User: What surface does this nanobody cover on its target, a STAS domain-containing protein from unclassified Candidatus Tectomicrobia?

Target: MTCRWPEAGVTAPQPETLVEEAAFSLLREGTRFTLSGDVDAGAAARVLQALEEKAGGGEAAELLLDEAEIIGGPAAARMVDAVRLLLDRFARLRLVRAPQALAHTLYRVGMLQPGSRLELIAPREEEGRAS

Starting nanobody: QVQLQESGGGLVQAGESLRLSCAASGGTSSIYIMGWFRQAPGKEREFVASIMWSDGATYAMDFVKGRFTISRDNSKNTLYLQMNSLKPEDTAVYYCAALPFETVRFYRDSFGYWGQGTQVTVSS

Advisor: It covers a helix, a nearby strand and the adjoining loops. CDR2 meets helix residues His104 and Tyr107, while CDR3 runs along target residues 112 to 125. Numbering is sequential along each chain, without an antibody scheme. All structures and outcomes here are a model's predictions, not laboratory measurements.

User: Binder Tyr59, in CDR2, touches target Tyr107, Gly110 and Gln113, with a backbone hydrogen bond to that tyrosine. What does p.Tyr59His do?

Advisor: Computed binding goes down. The mutant has no reliable placement; perhaps the smaller ring covers too little of this patch.

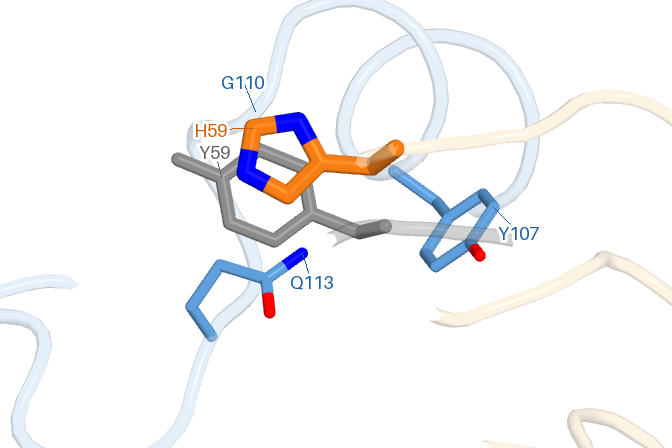
Replacement p.Tyr59His beside Tyr107, Gly110 and Gln113, with the old side chain gray, the new orange and target residues blue. Only one of the repeated predictions is pictured each time, with dashes for its possible hydrogen bonds; the text follows the consensus of the predictions, so the two can differ.

User: Binder Thr103, in CDR3, makes no consistent contact. What about p.Thr103Leu?

Advisor: This mutant is less likely to bind, by the model. Its position is uncertain, and contacts offer no explanation.

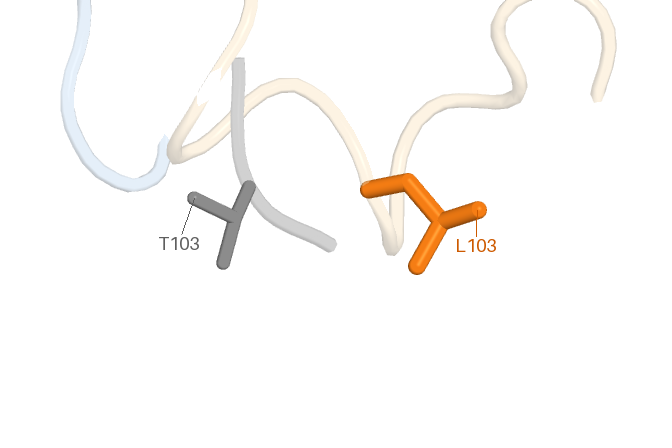
Replacement p.Thr103Leu, with no target residue near enough to draw.

User: In CDR1, Tyr32 rests against target Pro123. And p.Tyr32Asp?

Advisor: Computed binding falls, and no dependable complex emerges. A short, charged side chain probably replaces ring-on-proline packing poorly.

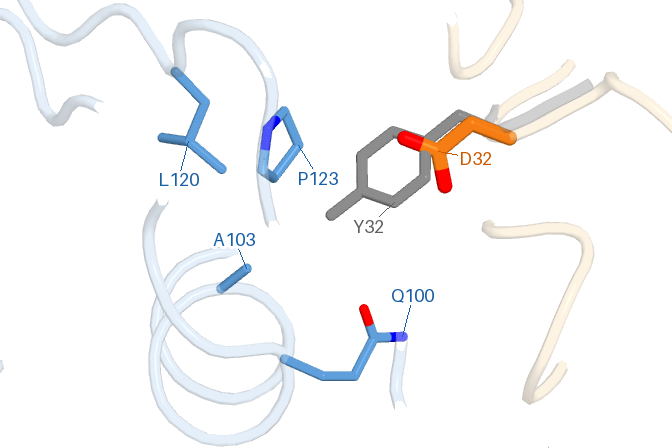
Replacement p.Tyr32Asp, overlaid on the parent's pose, near target Leu120 and Pro123.

User: Does p.Tyr59Thr alter things at target Tyr107, Gly110 and Gln113?

Advisor: Yes, computed binding goes down. The model cannot place the mutant confidently, and threonine may be too short to span the patch.

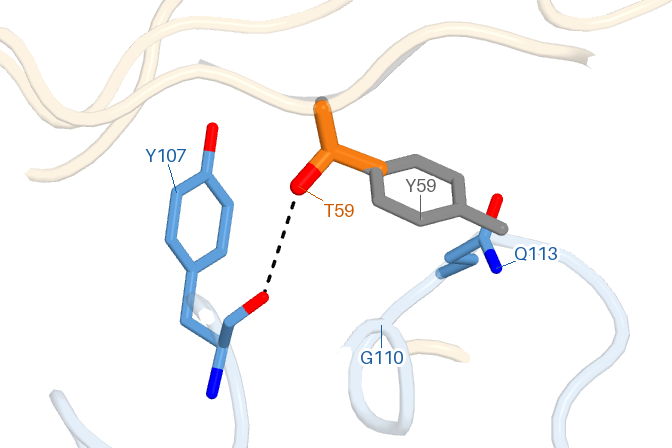
Replacement p.Tyr59Thr near target Tyr107, Gly110 and Gln113.

User: CDR3's Phe101 lies against target Glu125. How does p.Phe101Trp fare?

Advisor: Computed binding holds about level, and the parent stays. Tryptophan meets the same glutamate, so a bigger ring seems to add nothing.

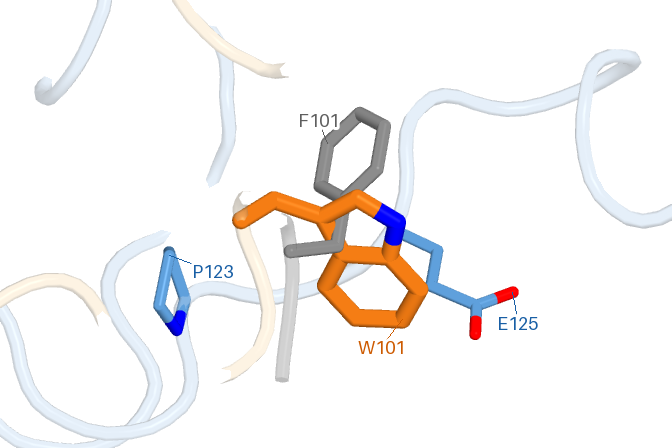
Replacement p.Phe101Trp near target Pro123 and Glu125.

User: The binder has its own Tyr107, in CDR3, contacting target Glu119. What follows from p.Tyr107Arg?

Advisor: The model rates it less likely to bind and finds no settled pose. Arginine might pair with Glu119, but target Arg94 is nearby and could repel it.

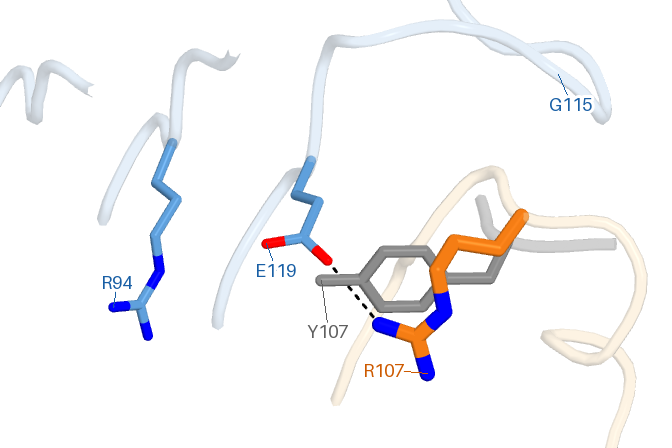
Replacement p.Tyr107Arg near target Arg94, Gly115 and Glu119.

User: And p.Tyr107Lys, at that same contact with Glu119?

Advisor: Down goes computed binding, with the docking unresolved. A flexible positive chain appears to be a poor substitute for the ring.

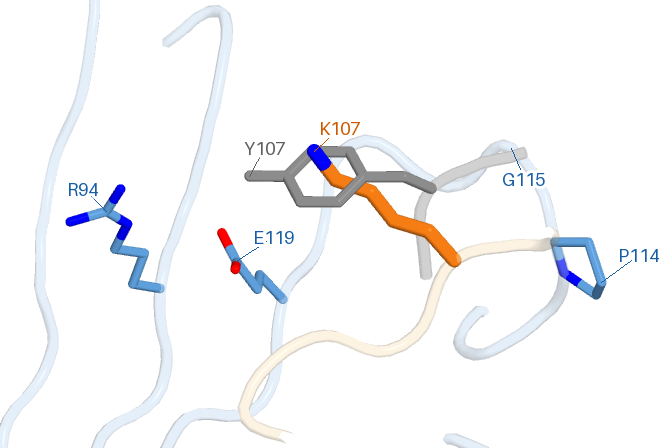
Replacement p.Tyr107Lys near target Arg94, Pro114, Gly115 and Glu119.

User: What if p.Tyr59Ile takes over the contacts with target Tyr107, Gly110 and Gln113?

Advisor: Binding becomes less likely, by the model. No firm pose appears, suggesting that hydrophobicity alone cannot stand in for the flat ring.

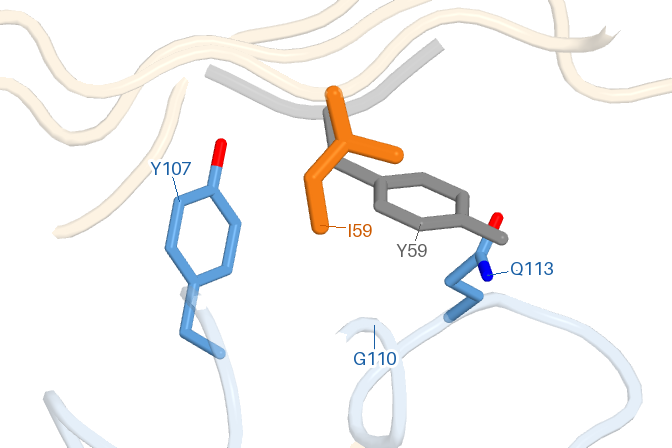
Replacement p.Tyr59Ile near target Tyr107, Gly110 and Gln113.

User: CDR2's Ser50 hydrogen-bonds to target Tyr107, and binder Tyr107 meets Glu119. What about p.Ser50Asn with p.Tyr107Arg?

Advisor: Computed binding drops, leaving no trustworthy pose. The arginine is unfavorable alone, so this says little about asparagine.

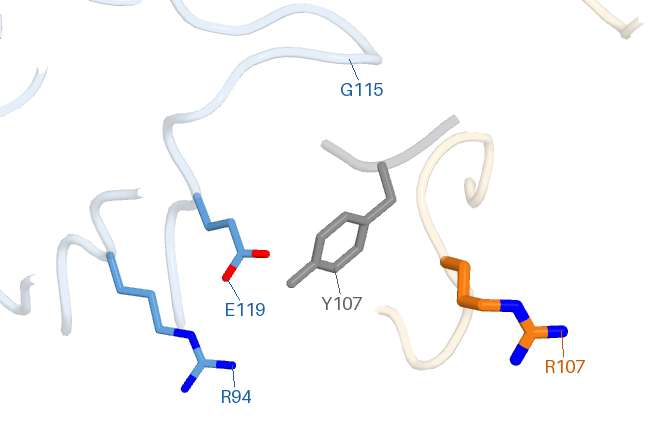
Replacement p.Tyr107Arg in the double mutant, overlaid on the parent's pose, near target Arg94, Gly115 and Glu119.

User: Suppose p.Tyr59His and p.Tyr107Arg come together, changing the rings against target Gln113 and Glu119?

Advisor: The pair is less likely to bind, by the model, so the starting design remains the parent. Placement is again unclear, and neither replacement appears to compensate for the other.

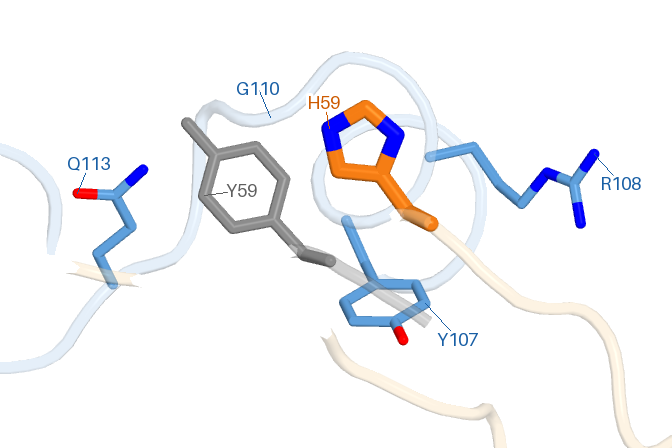
Replacement p.Tyr59His in the double mutant, near target Tyr107, Arg108, Gly110 and Gln113.

User: What happens with p.Phe101Lys, where the ring leans on target Glu125?

Advisor: Computed binding goes up, and this mutant becomes the parent. Lysine only grazes target Pro123 and Glu125, but its charge plausibly suits this acidic spot better than either ring. Elsewhere, binder Tyr59 gains a hydrogen bond to Gln113, and binder Tyr107 pairs its backbone with that of target Ser116.

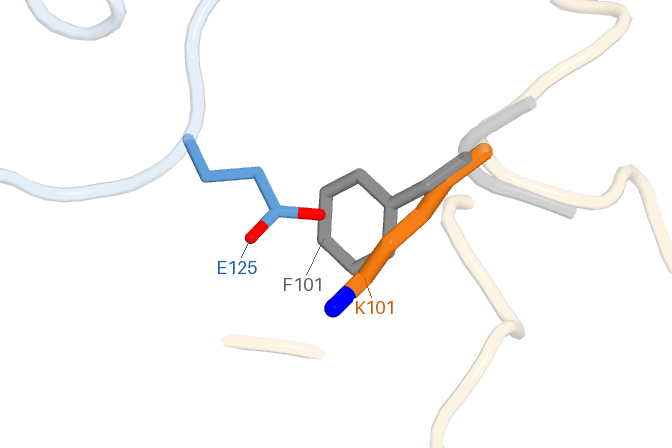
Replacement p.Phe101Lys beside target Glu125.

User: Besides that backbone bond, binder Tyr107 now rests on target Arg92 and Arg117. What does p.Tyr107Trp give?

Advisor: Computed binding is essentially unchanged, and the parent is kept. Tryptophan retains the Ser116 bond and the Arg117 contact, though not Arg92. Either aromatic ring seems acceptable here.

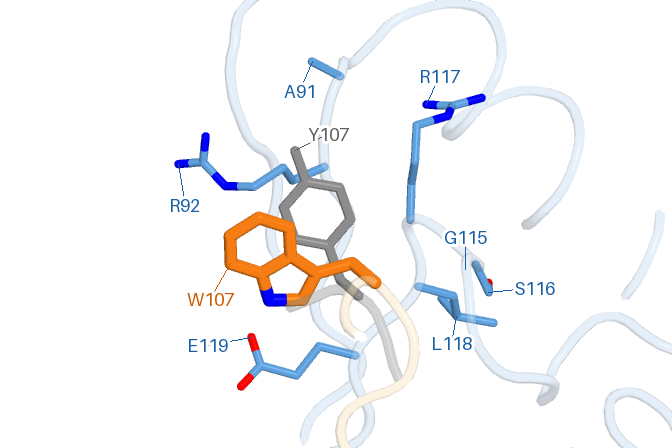
Replacement p.Tyr107Trp near target Arg92, Ser116, Arg117 and Glu119.

User: Binder Ser50 still bonds to target Tyr107, and Thr103 still lacks a regular partner. How about p.Ser50Asn with p.Thr103Leu?

Advisor: This mutant is more likely to bind, by the model, and is the new parent. Asn50 keeps the bonds to target Tyr107 and adds one to Gln113, while Leu103 nestles against target Ile121. Meanwhile, binder Ile51 loses its backbone bond with target Tyr107, Tyr59 loses its bond to Gln113, and binder Arg105 sits near the like-charged target Arg94.

The amide's longer reach and the hydrophobic contact may both help, but neither can take the credit. Since leucine alone is unfavorable in the starting design, its effect may depend on Lys101 or Asn50.

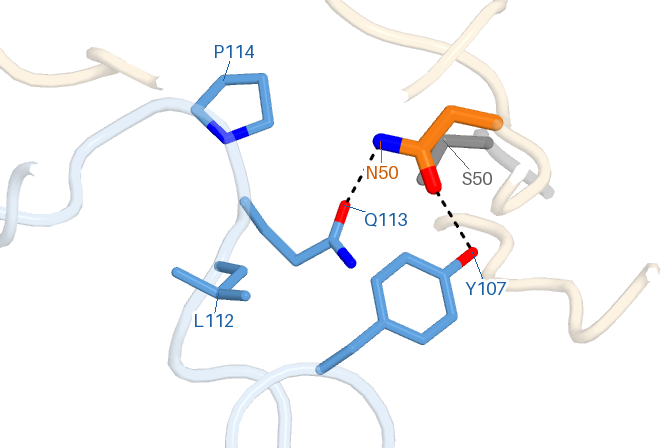
Replacement p.Ser50Asn in the double mutant, near target Tyr107, Leu112, Gln113 and Pro114.

User: In this parent, Tyr59 touches target Gln113 and has its backbone bond with target Tyr107. What does p.Tyr59His do here?

Advisor: Computed binding rises, and His59 is carried forward alongside Asn50, Lys101 and Leu103. Histidine makes the same contacts, so they do not explain the gain. Possibly, with Asn50 now bonding Gln113, a smaller ring is enough, whereas the starting design relies on tyrosine's wider coverage.

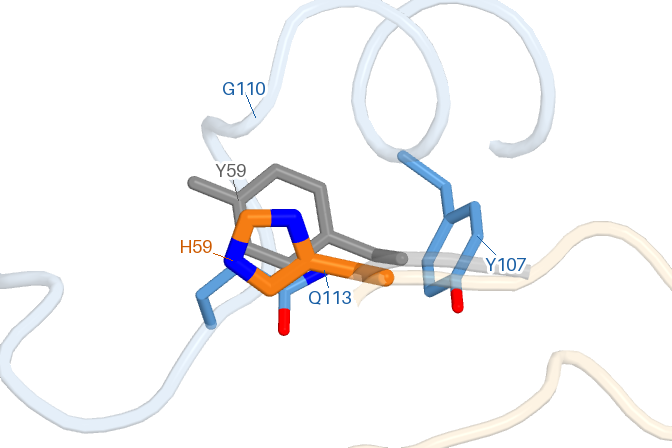
Replacement p.Tyr59His near target Tyr107, Gly110 and Gln113.

User: Binder Tyr107 now lies against target Arg92 and hydrogen-bonds to Glu119. And p.Tyr107Arg in this parent?

Advisor: Computed binding goes down sharply. Arginine holds no lasting contact with the target. Losing the ring and placing a positive charge near Arg92 probably both count against it.

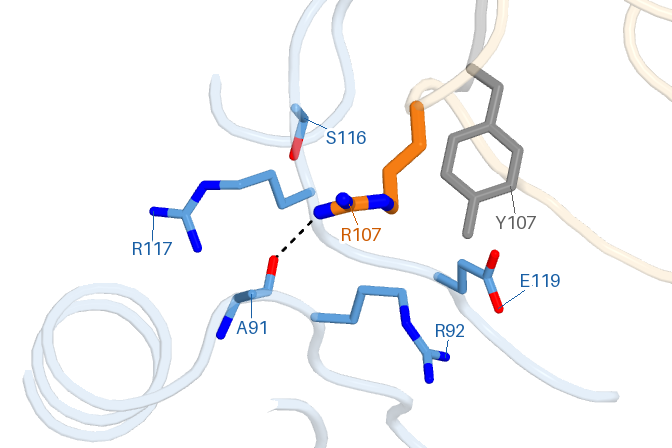
Replacement p.Tyr107Arg near target Arg92, Ser116, Arg117 and Glu119.

User: CDR3's Phe106 sits against target Leu112, Gln113, Pro114 and Ser116, its backbone bonded to that of Gly115. What about p.Phe106Tyr?

Advisor: By the model, it is far less likely to bind, and the parent stands. No credible pose remains. The added hydroxyl may crowd the loop or be buried without a partner.

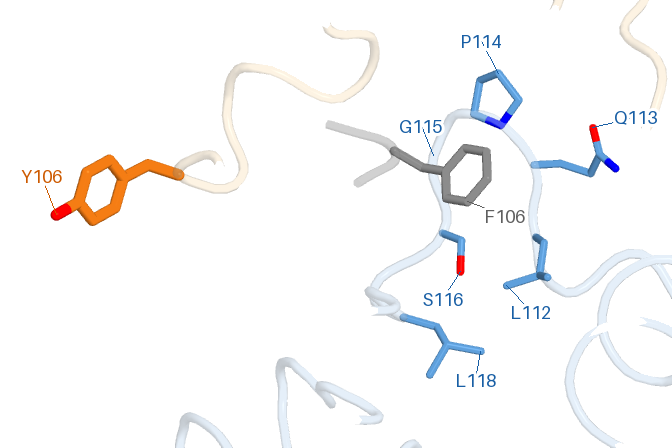
Replacement p.Phe106Tyr, overlaid on the parent's pose, near target Leu112, Gln113, Pro114 and Ser116.

User: Which design comes out best?

Advisor: The one carrying p.Ser50Asn, p.Tyr59His, p.Phe101Lys and p.Thr103Leu. Its computed binding is far above the starting design's, and its interface is predicted with confidence.

Final nanobody: QVQLQESGGGLVQAGESLRLSCAASGGTSSIYIMGWFRQAPGKEREFVANIMWSDGATHAMDFVKGRFTISRDNSKNTLYLQMNSLKPEDTAVYYCAALPKELVRFYRDSFGYWGQGTQVTVSS

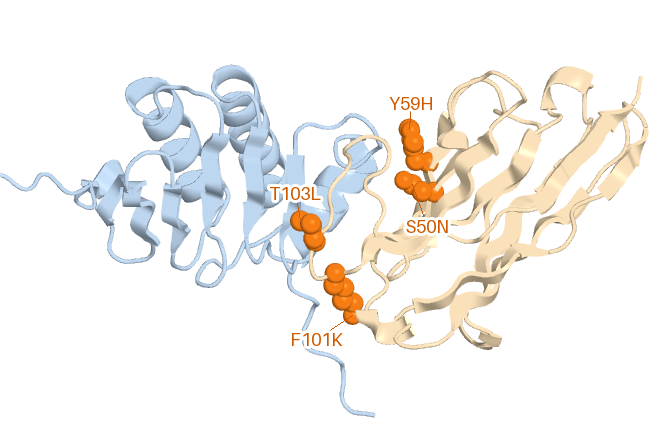
The whole final complex, with the target pale blue, the binder pale orange and side chains differing from the start as orange spheres.

User: So what does this target want from a binder?

Advisor: At the helix, the predictions favor surrounding target Tyr107 with packing from binder Ile33, Met52 and Ala57 and hydrogen bonds from Asn50, which also reaches Gln113. Binder position 59 suits a ring: tyrosine initially, histidine once the other replacements are present. Framework Phe37 and Phe47 cover target Pro114.

Along the strand and loops, they favor CDR3 backbone bonds from Lys101, Val104 and Phe106 to target Ala122, Leu120 and Gly115. Position 101 prefers a positive side chain, which in the final design forms a salt bridge with target Glu125, as binder Arg105 does with Glu119. Leu103 supplies a hydrophobic partner for target Ile121, though it is supported only in combination. Binder positions 32, 106 and 107 are best kept aromatic, with phenylalanine at 106.

The predictions argue against aspartate at binder position 32, threonine or isoleucine at 59 in the starting design, a hydroxyl on the ring at 106, and arginine or lysine at 107, despite the nearby target glutamate.